# Fitting a minibinder to nuclear receptor 2C2-associated protein

Let's begin with the surface our binder covers on nuclear receptor 2C2-associated protein. It is mostly loops, where aromatic rings lie among charged and polar side chains.

The target sequence: MPEAPLICSETASRVSSVLHRDAKQFGKKHMFDGSEETCWSSDQGSSQWVTLEFPQTVQVSRLQLQFQGGFACRLCTLEGCRKGEELVKILDFYPDDVHALQSFPVQGATLDRLRITFARSTDFFGRIVVYHLSVLGEKL

The 70-residue starting binder: DFYKILEILKKRLKKLLSKVSDRRIDNLFDILFASADVFESSDSSEDEEDEFLEYILRTVARFINDFLNQ

Modelled complex:
């Protein structure tokens, strides 16, 4: 019954933006490299998001996020869909503006592709900084 | 001068939080320097300058709190 990590080397990812377009320092890969020293930082703005496309259908049961305090958000929206379909809203969740890794349960969402939208950024200029993003569940 | 304030805060934070890697602190301050660049590129009032200073100090204080309470 154990949840397992769903993000792998074949998972395609995209982000809304990268601070200064500096993928080396602040690129999306830093959310998935297991390092506490590296992070993704978006650029300034009001529209911040991450999308993931899995190589097979998954059932998502939990999300984990680690922000930089001061560059987190108060509202996240999870959207998902099957291959070839439009994203639909699954749930809203409400992070705290803290450094600690936070976990958010998901009632068994079956999907091939997901998007997390970060709203109400705690940064003066709307940026989001993420050290770690995990998607946990079952490969189908 | 916000850049001078940020340099002083960065130096002090590296001494205060010796268990936190230089890279982690550098990342925070590189982001805050980017904030200062955006702020300085626009017209501002004294009230807006005070708000920006409070933002800087609050962000640094939160970083300190997150690691000193670990």
């Amino acid at each position: 019954m154990p949840e397992a990590p769903l993000i792998c080397s074949e998972t395609a990812s995209r982000v809304s933006s990268v601070l200064h377009r500096d993928a080396k320092q602040f690129g999306k890969k830093h959310m998935f490299d297991g390092s506490e020293e590296t992070c993704w930082s978006s650029d300034q703005g009001s529209s911040q998001w991450v999308t993931l496309e899995f190589p097979q259908t998954v059932q998502v049961s939990r999300l984990q996020l680690q922000f930089q305090g001061g560059f987190a958000c108060r509202l996240c929206t999870l959207e998902g869909c099957r291959k070839g379909e439009e994203l639909v809203k699954i749930l809203d969740f409400y992070p705290d503006d803290v450094h600690a890794l936070q976990s958010f349960p998901v009632q068994g969402a079956t999907l091939d592709r997901l998007r997390i939208t970060f709203a109400r950024s705690t940064d003066f200029f709307g940026r989001i900084v993420v050290y770690h993003l995990s998607v946990l569940g079952e490969k189908l | 001068d916000f850049y001078k304030i940020l340099e002083i805060l960065k130096k002090r934070l590296k001494k205060l939080l010796s268990k936190v890697s230089d890279r982690r602190i550098d990342n925070l301050f590189d982001i805050l320097f980017a904030s200062a660049d955006v702020f300085e590129s626009s017209d501002s009032s004294e009230d807006e300058e005070d708000e920006f200073l409070e933002y800087i100090l609050r962000t640094v204080a939160r970083f300190i709190n997150d690691f000193l309470n670990q």

The binder's second helix runs from the target's Glu36 and Glu37, across Phe26, Leu19 and Phe71, to Arg127 and Phe125. Its third helix returns past the target's Phe124 and Asp123 toward Asp97 and His99.

Every structure and outcome here is a model's prediction, untested by experiment. Each variant is built on, and compared with, the best design so far, which I call the incumbent.

## 1. A34E+D66P

The way I see it, A34E+D66P is a predicted loss for binding. Binder Ala34 rests on target Leu19; glutamate adds a hydrogen bond to target His20 but brings negative charge near target Asp43. Proline at 66, a poor fit for a helix, drops the hydrogen bond to the target's His99 backbone. Either change could be responsible.

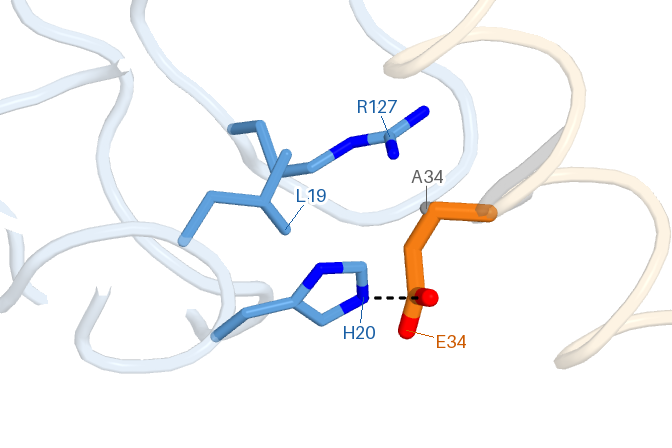
A34E near target Leu19, His20 and Arg127, with the old side chain gray, the new one orange and target residues blue. Only one of the repeated predictions is pictured each time, with dashes for its possible hydrogen bonds; the text counts only contacts that most of the models share.

## 2. R24W+F67Y

For R24W+F67Y, predicted affinity is lower than the incumbent's. Binder Arg24 hydrogen-bonds to target His99, Tyr131 and the Glu36 backbone. Tryptophan packs nearby but keeps only the backbone bond, while binder Tyr67 loses the contact phenylalanine had with His99. Giving up a flexible, positive side chain beside an acidic loop may be part of the cost.

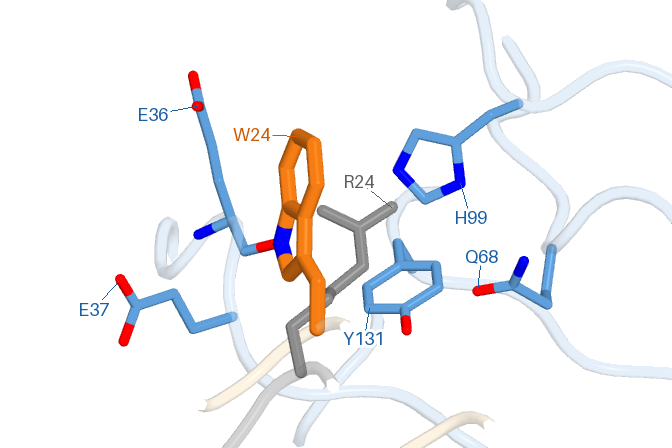
R24W beside target Glu36, Glu37, His99 and Tyr131.

## 3. S35W

As a result of S35W, much predicted affinity is lost. Binder Ser35 sits against target Phe125 and hydrogen-bonds to target Arg127. With tryptophan, no reliable bound arrangement emerges, so I can only infer that the large ring does not fit.

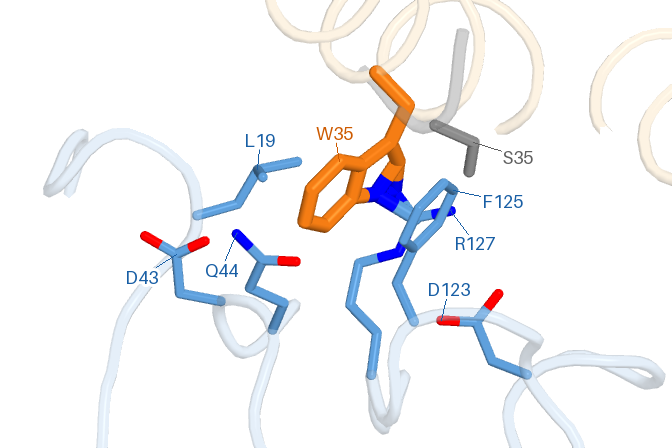
S35W near target Asp123, Phe125 and Arg127.

## 4. R23Y+R24N+I31M+F67S

Introducing R23Y+R24N+I31M+F67S sharply decreases predicted affinity. Binder Arg23 only grazes the target, but Arg24 supplies hydrogen bonds, Phe67 leans on target His99, and Ile31 nestles among target Leu19, Phe26, Phe71 and Val129. The variant cannot be placed with confidence, and we cannot single out a cause.

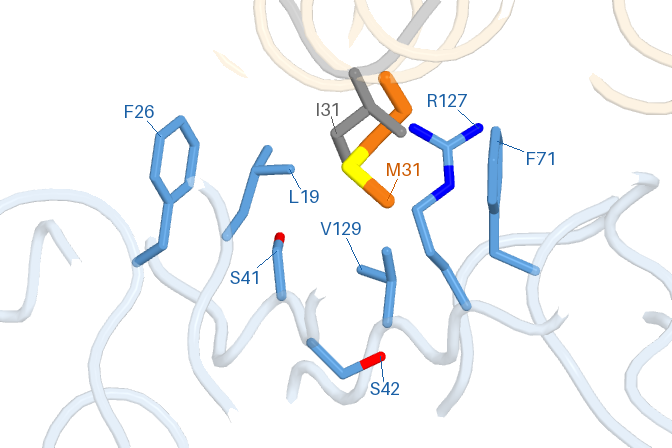
I31M among target Leu19, Phe26, Phe71 and Val129.

## 5. R23D+R24I+N27I+R62K

I read R23D+R24I+N27I+R62K as a loss for predicted binding. The binder sits differently, with no lasting contact from positions 23, 24 or 27. Isoleucine side chains cannot make the hydrogen bonds of Arg24, or those from Asn27 to target Gln25 and the Glu37 backbone. Binder position 62 swaps its salt bridge from target Asp97 to Asp123, landing near the like charge of Arg127.

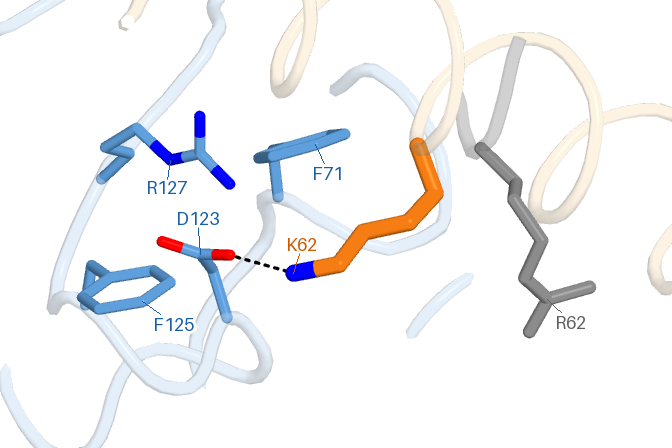
R62K near target Asp123 and Arg127, with the old binder laid onto the new pose.

## 6. N27G+F52S+Y55H+R62H

With N27G+F52S+Y55H+R62H, computed affinity comes out lower. In the binder, Gly27 loses asparagine's hydrogen bonds, Ser52 gives up most of the packing on target Phe124 and Phe125, and His62 lacks the salt bridge to target Asp97. His55 trades tyrosine's bonds to target Asp123 and Arg127 for backbone bonds at Gly70 and Thr122, apparently too little compensation.

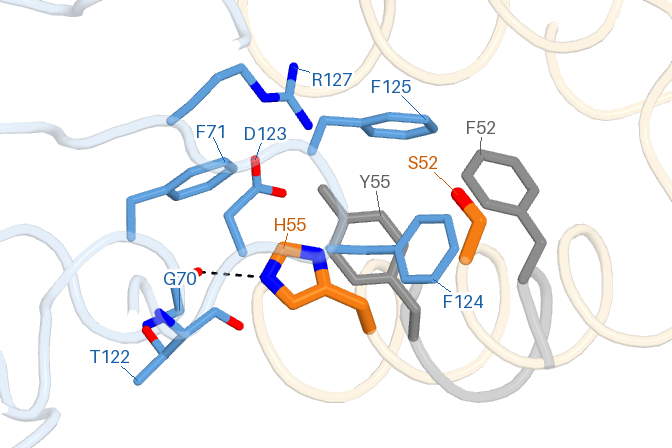
Y55H and F52S near target Gly70, Thr122, Asp123, Phe124 and Phe125.

## 7. S35N

As a result of S35N, predicted affinity is gained, and we have a new incumbent. Like serine, binder Asn35 touches target Phe125 and hydrogen-bonds to Arg127, but it also reaches Asp123. An amide both donates and accepts hydrogen bonds, which probably suits these opposite charges. Binder Phe39 also settles on Phe125, although Ile31 and Tyr55 lose their bonds to Arg127.

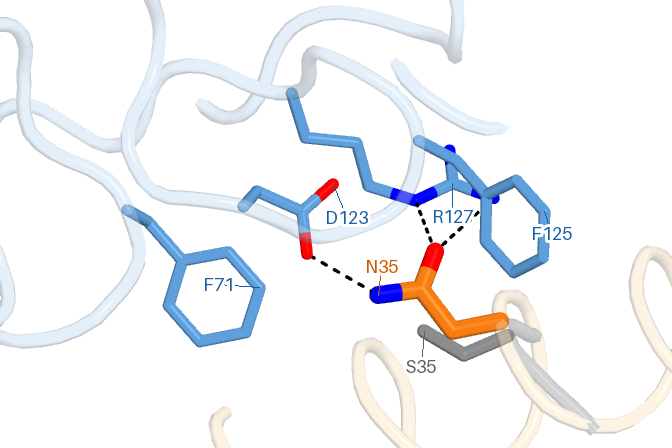
S35N beside target Asp123, Phe125 and Arg127.

## 8. A34P+N35Y

Introducing A34P+N35Y greatly reduces modelled affinity. Binder Tyr35 still bonds to target Asp123 and Arg127, but position 34 shifts from target Leu19 to His20, and binder Asn27 and Asp30 lift off target Phe26. A mid-helix proline, a bulky ring, or both may disturb how the helix lies.

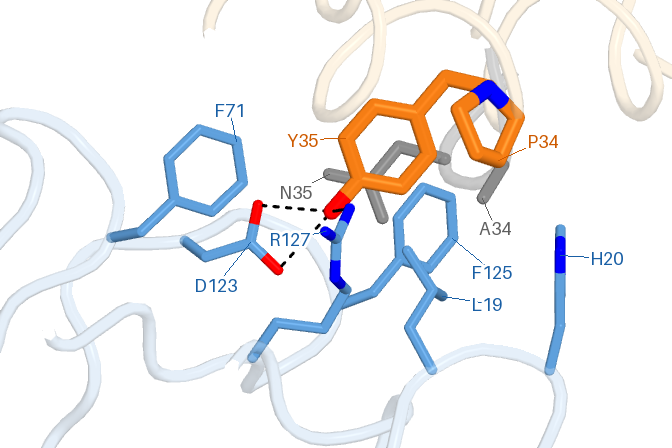
N35Y and A34P near target Leu19, His20, Asp123 and Arg127.

## 9. I31L+R62Y

To my eye, I31L+R62Y is a predicted loss for binding. Leucine branches farther from the backbone than isoleucine; at binder position 31 it keeps target Leu19, Phe71 and Val129 but misses Phe26 and Ser41. Neutral Tyr62 cannot form arginine's salt bridge to target Asp97. Both are plausible costs.

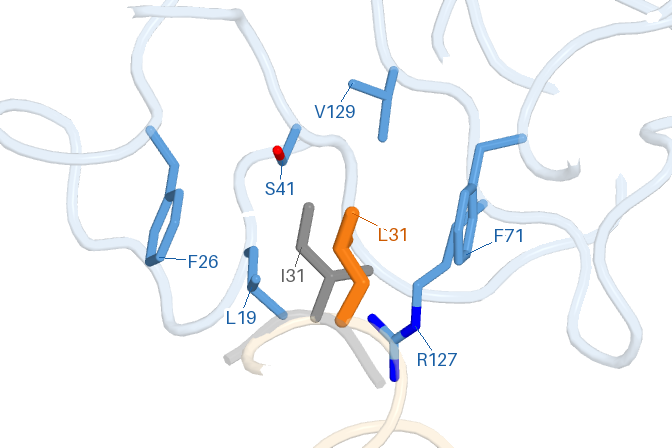
I31L among target Leu19, Phe26, Ser41, Phe71 and Val129.

## 10. L28E

For L28E, predicted affinity falls below the incumbent's. Binder position 28 packs on target Gln68 either way, but binder Ile31 loses target Val129, and Ala34 loses Leu19. Perhaps a charge beside this hydrophobic patch unsettles the packing.

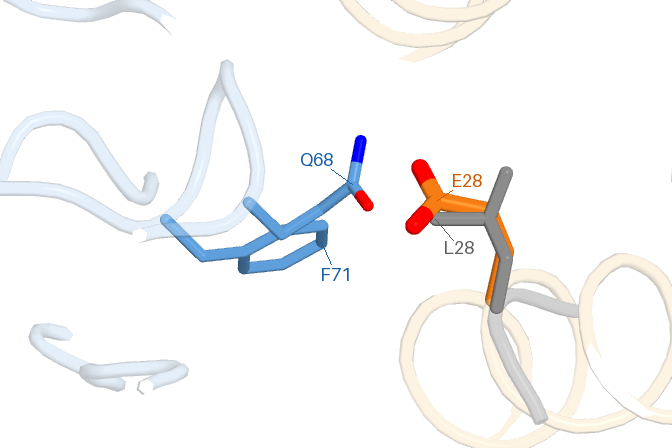
L28E beside target Gln68 and Phe71.

## 11. N35I

As a result of N35I, a great deal of predicted affinity is lost. Binder Ile35 packs on target Phe71 and Arg127, but its side chain cannot hydrogen-bond to Asp123 or Arg127. Since it is close to asparagine in size, I infer that polarity matters here, though its branched shape may also hurt.

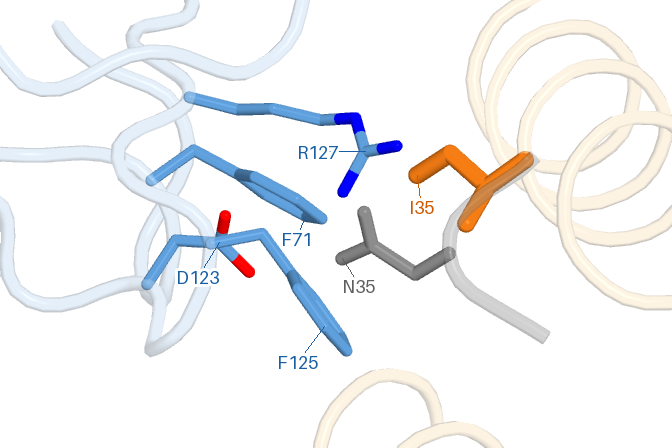
N35I near target Phe71, Asp123 and Arg127.

## 12. D66E+F67M

Introducing D66E+F67M increases predicted affinity, and this variant becomes the incumbent. In the previous incumbent, binder Asp66 only packs on target His99; the longer glutamate also hydrogen-bonds to its backbone. Binder position 67 just brushes His99 with either side chain. The bond is a tempting explanation, but neither change is tried alone.

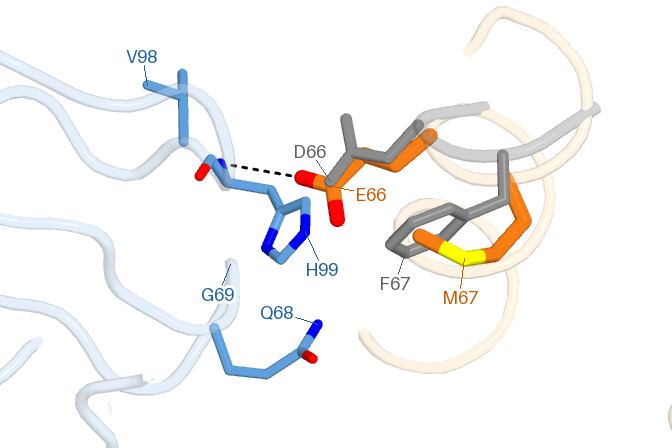
D66E and F67M near target Val98 and His99.

## 13. V38L

The way I see it, V38L is a non-event for predicted binding, so valine stays. Both side chains at binder position 38 pack on target Gln44 and Phe125. Binder Phe52 loses touch with Phe125, and Arg24 its bond to target Tyr131, without an evident penalty.

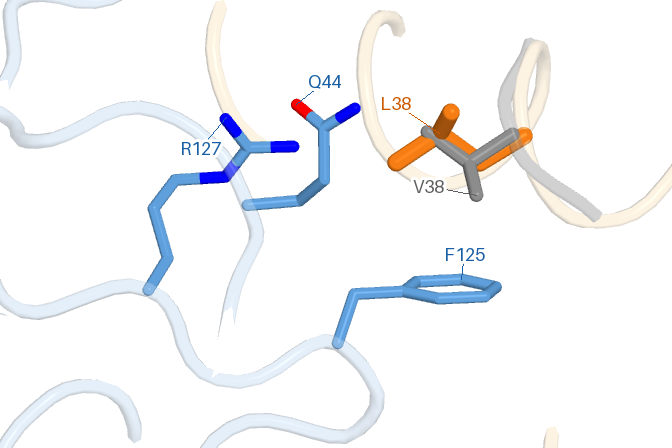
V38L beside target Gln44 and Phe125.

## 14. D30N+I31V+A34L+F39L

For D30N+I31V+A34L+F39L, computed affinity is far lower. These changes remove the binder's charge beside target Gln25, shrink its side chains facing Phe71 and Phe125, and add bulk against Leu19. No dependable complex is predicted, so we cannot tell which matters most.

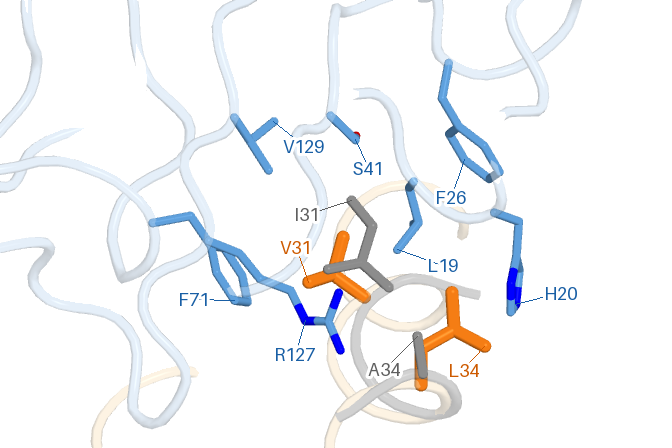
I31V and A34L near target Leu19, Phe26, Phe71 and Val129.

## 15. R24L

As a result of R24L, predicted affinity drops steeply. Binder Leu24 still touches target Tyr131, but arginine's hydrogen bonds to that residue and the Glu36 backbone disappear. Farther along, binder Asn35 loses its bond to target Asp123. This isolated change suggests that position 24 needs reach and a polar, probably positive, tip.

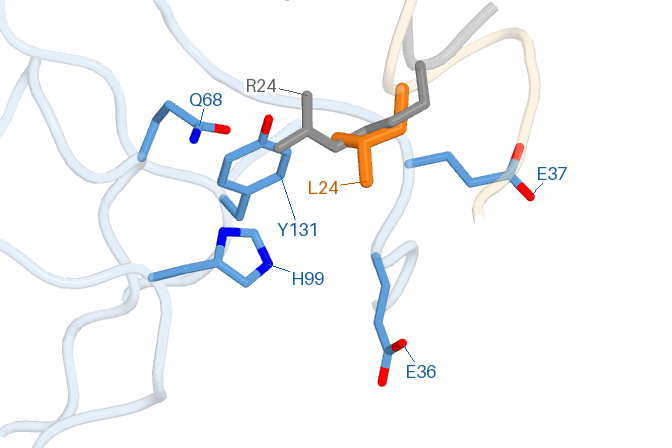
R24L beside target Glu36, Glu37 and Tyr131.

## 16. F2L+R24K+E40L+T59I

Introducing F2L+R24K+E40L+T59I raises predicted affinity, giving us a new incumbent. Binder Lys24 keeps the positive charge and the bond to the target's Glu36 backbone, while hydrogen-bonding to His99 instead of Tyr131. Ile59 offers target Phe71 a more hydrophobic partner than threonine, and binder Leu32 joins it there. Positions 2 and 40 have no sustained target contact before or after. The credit belongs to the set.

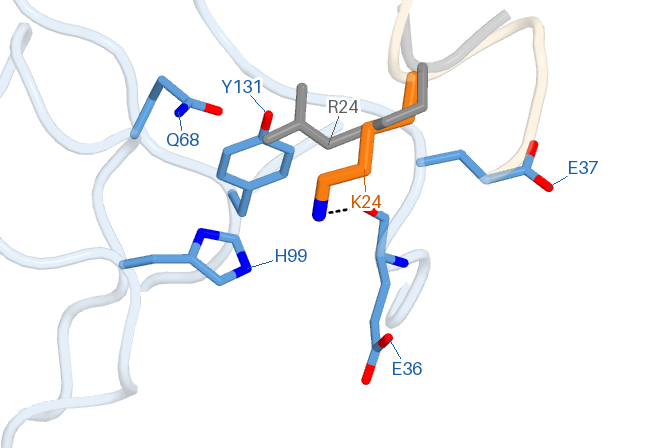
R24K beside target Glu36, Glu37, His99 and Tyr131.

## 17. V38L

On this incumbent, I read V38L as a non-event for predicted binding, and valine is kept. Leucine again covers target Gln44 and Phe125, while binder Phe39 slips off Phe125. The site seems to tolerate the extra carbon without rewarding it.

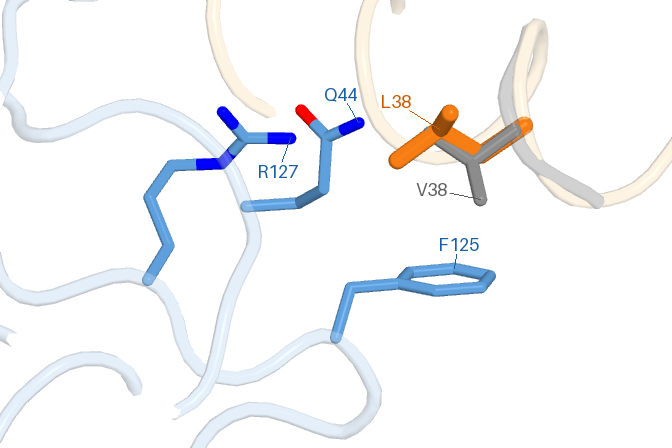
V38L against target Gln44 and Phe125.

## 18. D47E

For D47E, predicted affinity is similar, and the incumbent stands. Neither acid at binder position 47, in the third helix, makes a persistent contact with the target, so there is little for the change to alter.

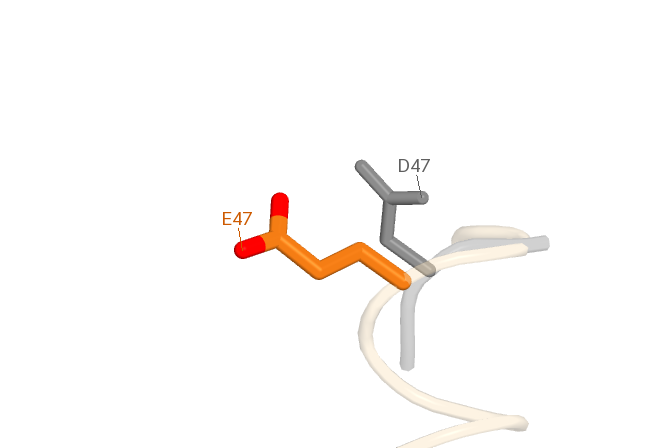
D47E, with no target residue close enough to draw.

## What this target wants

The best design carries F2L+R24K+S35N+E40L+T59I+D66E+F67M. Its modelled interface is confident, and its predicted binding is far better than the starting design's.

Its sequence: DLYKILEILKKRLKKLLSKVSDRKIDNLFDILFANADVFLSSDSSEDEEDEFLEYILRIVARFINEMLNQ

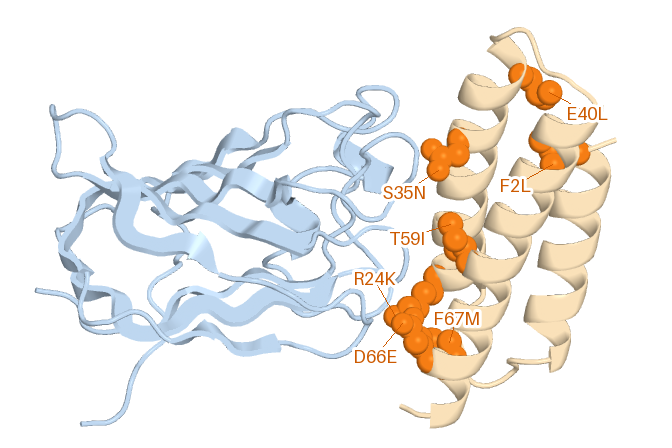
The final complex, with the target pale blue, the binder pale orange and the changed side chains as orange spheres.

The predictions favor a hydrophobic center with well-placed polar groups around it. The clearest evidence is at binder position 35, where a compact asparagine links target Asp123 and Arg127, and at 24, where a long, positive lysine or arginine reaches the target's Glu36 backbone.

In the center, they favor binder Ile31 against target Phe26, Phe71 and Val129, with Leu32 and Ile59 also on Phe71 and a small Ala34 on Leu19. Binder Phe39, Phe52 and valine or leucine at 38 cover target Phe125. Around the edge, binder Asn27 and Asp30 bond to target Gln25, Tyr55 to Asp123, Arg62 to Asp97, and Glu66 to the His99 backbone. Most of these preferences are tentative, resting on modelled contacts and combined changes.

The predictions argue against bulky or purely hydrophobic side chains at 35, hydrophobic ones at 24, and glutamate in place of Leu28. Less directly, they discourage putting proline in the contacting helices or giving up the salt bridge to target Asp97.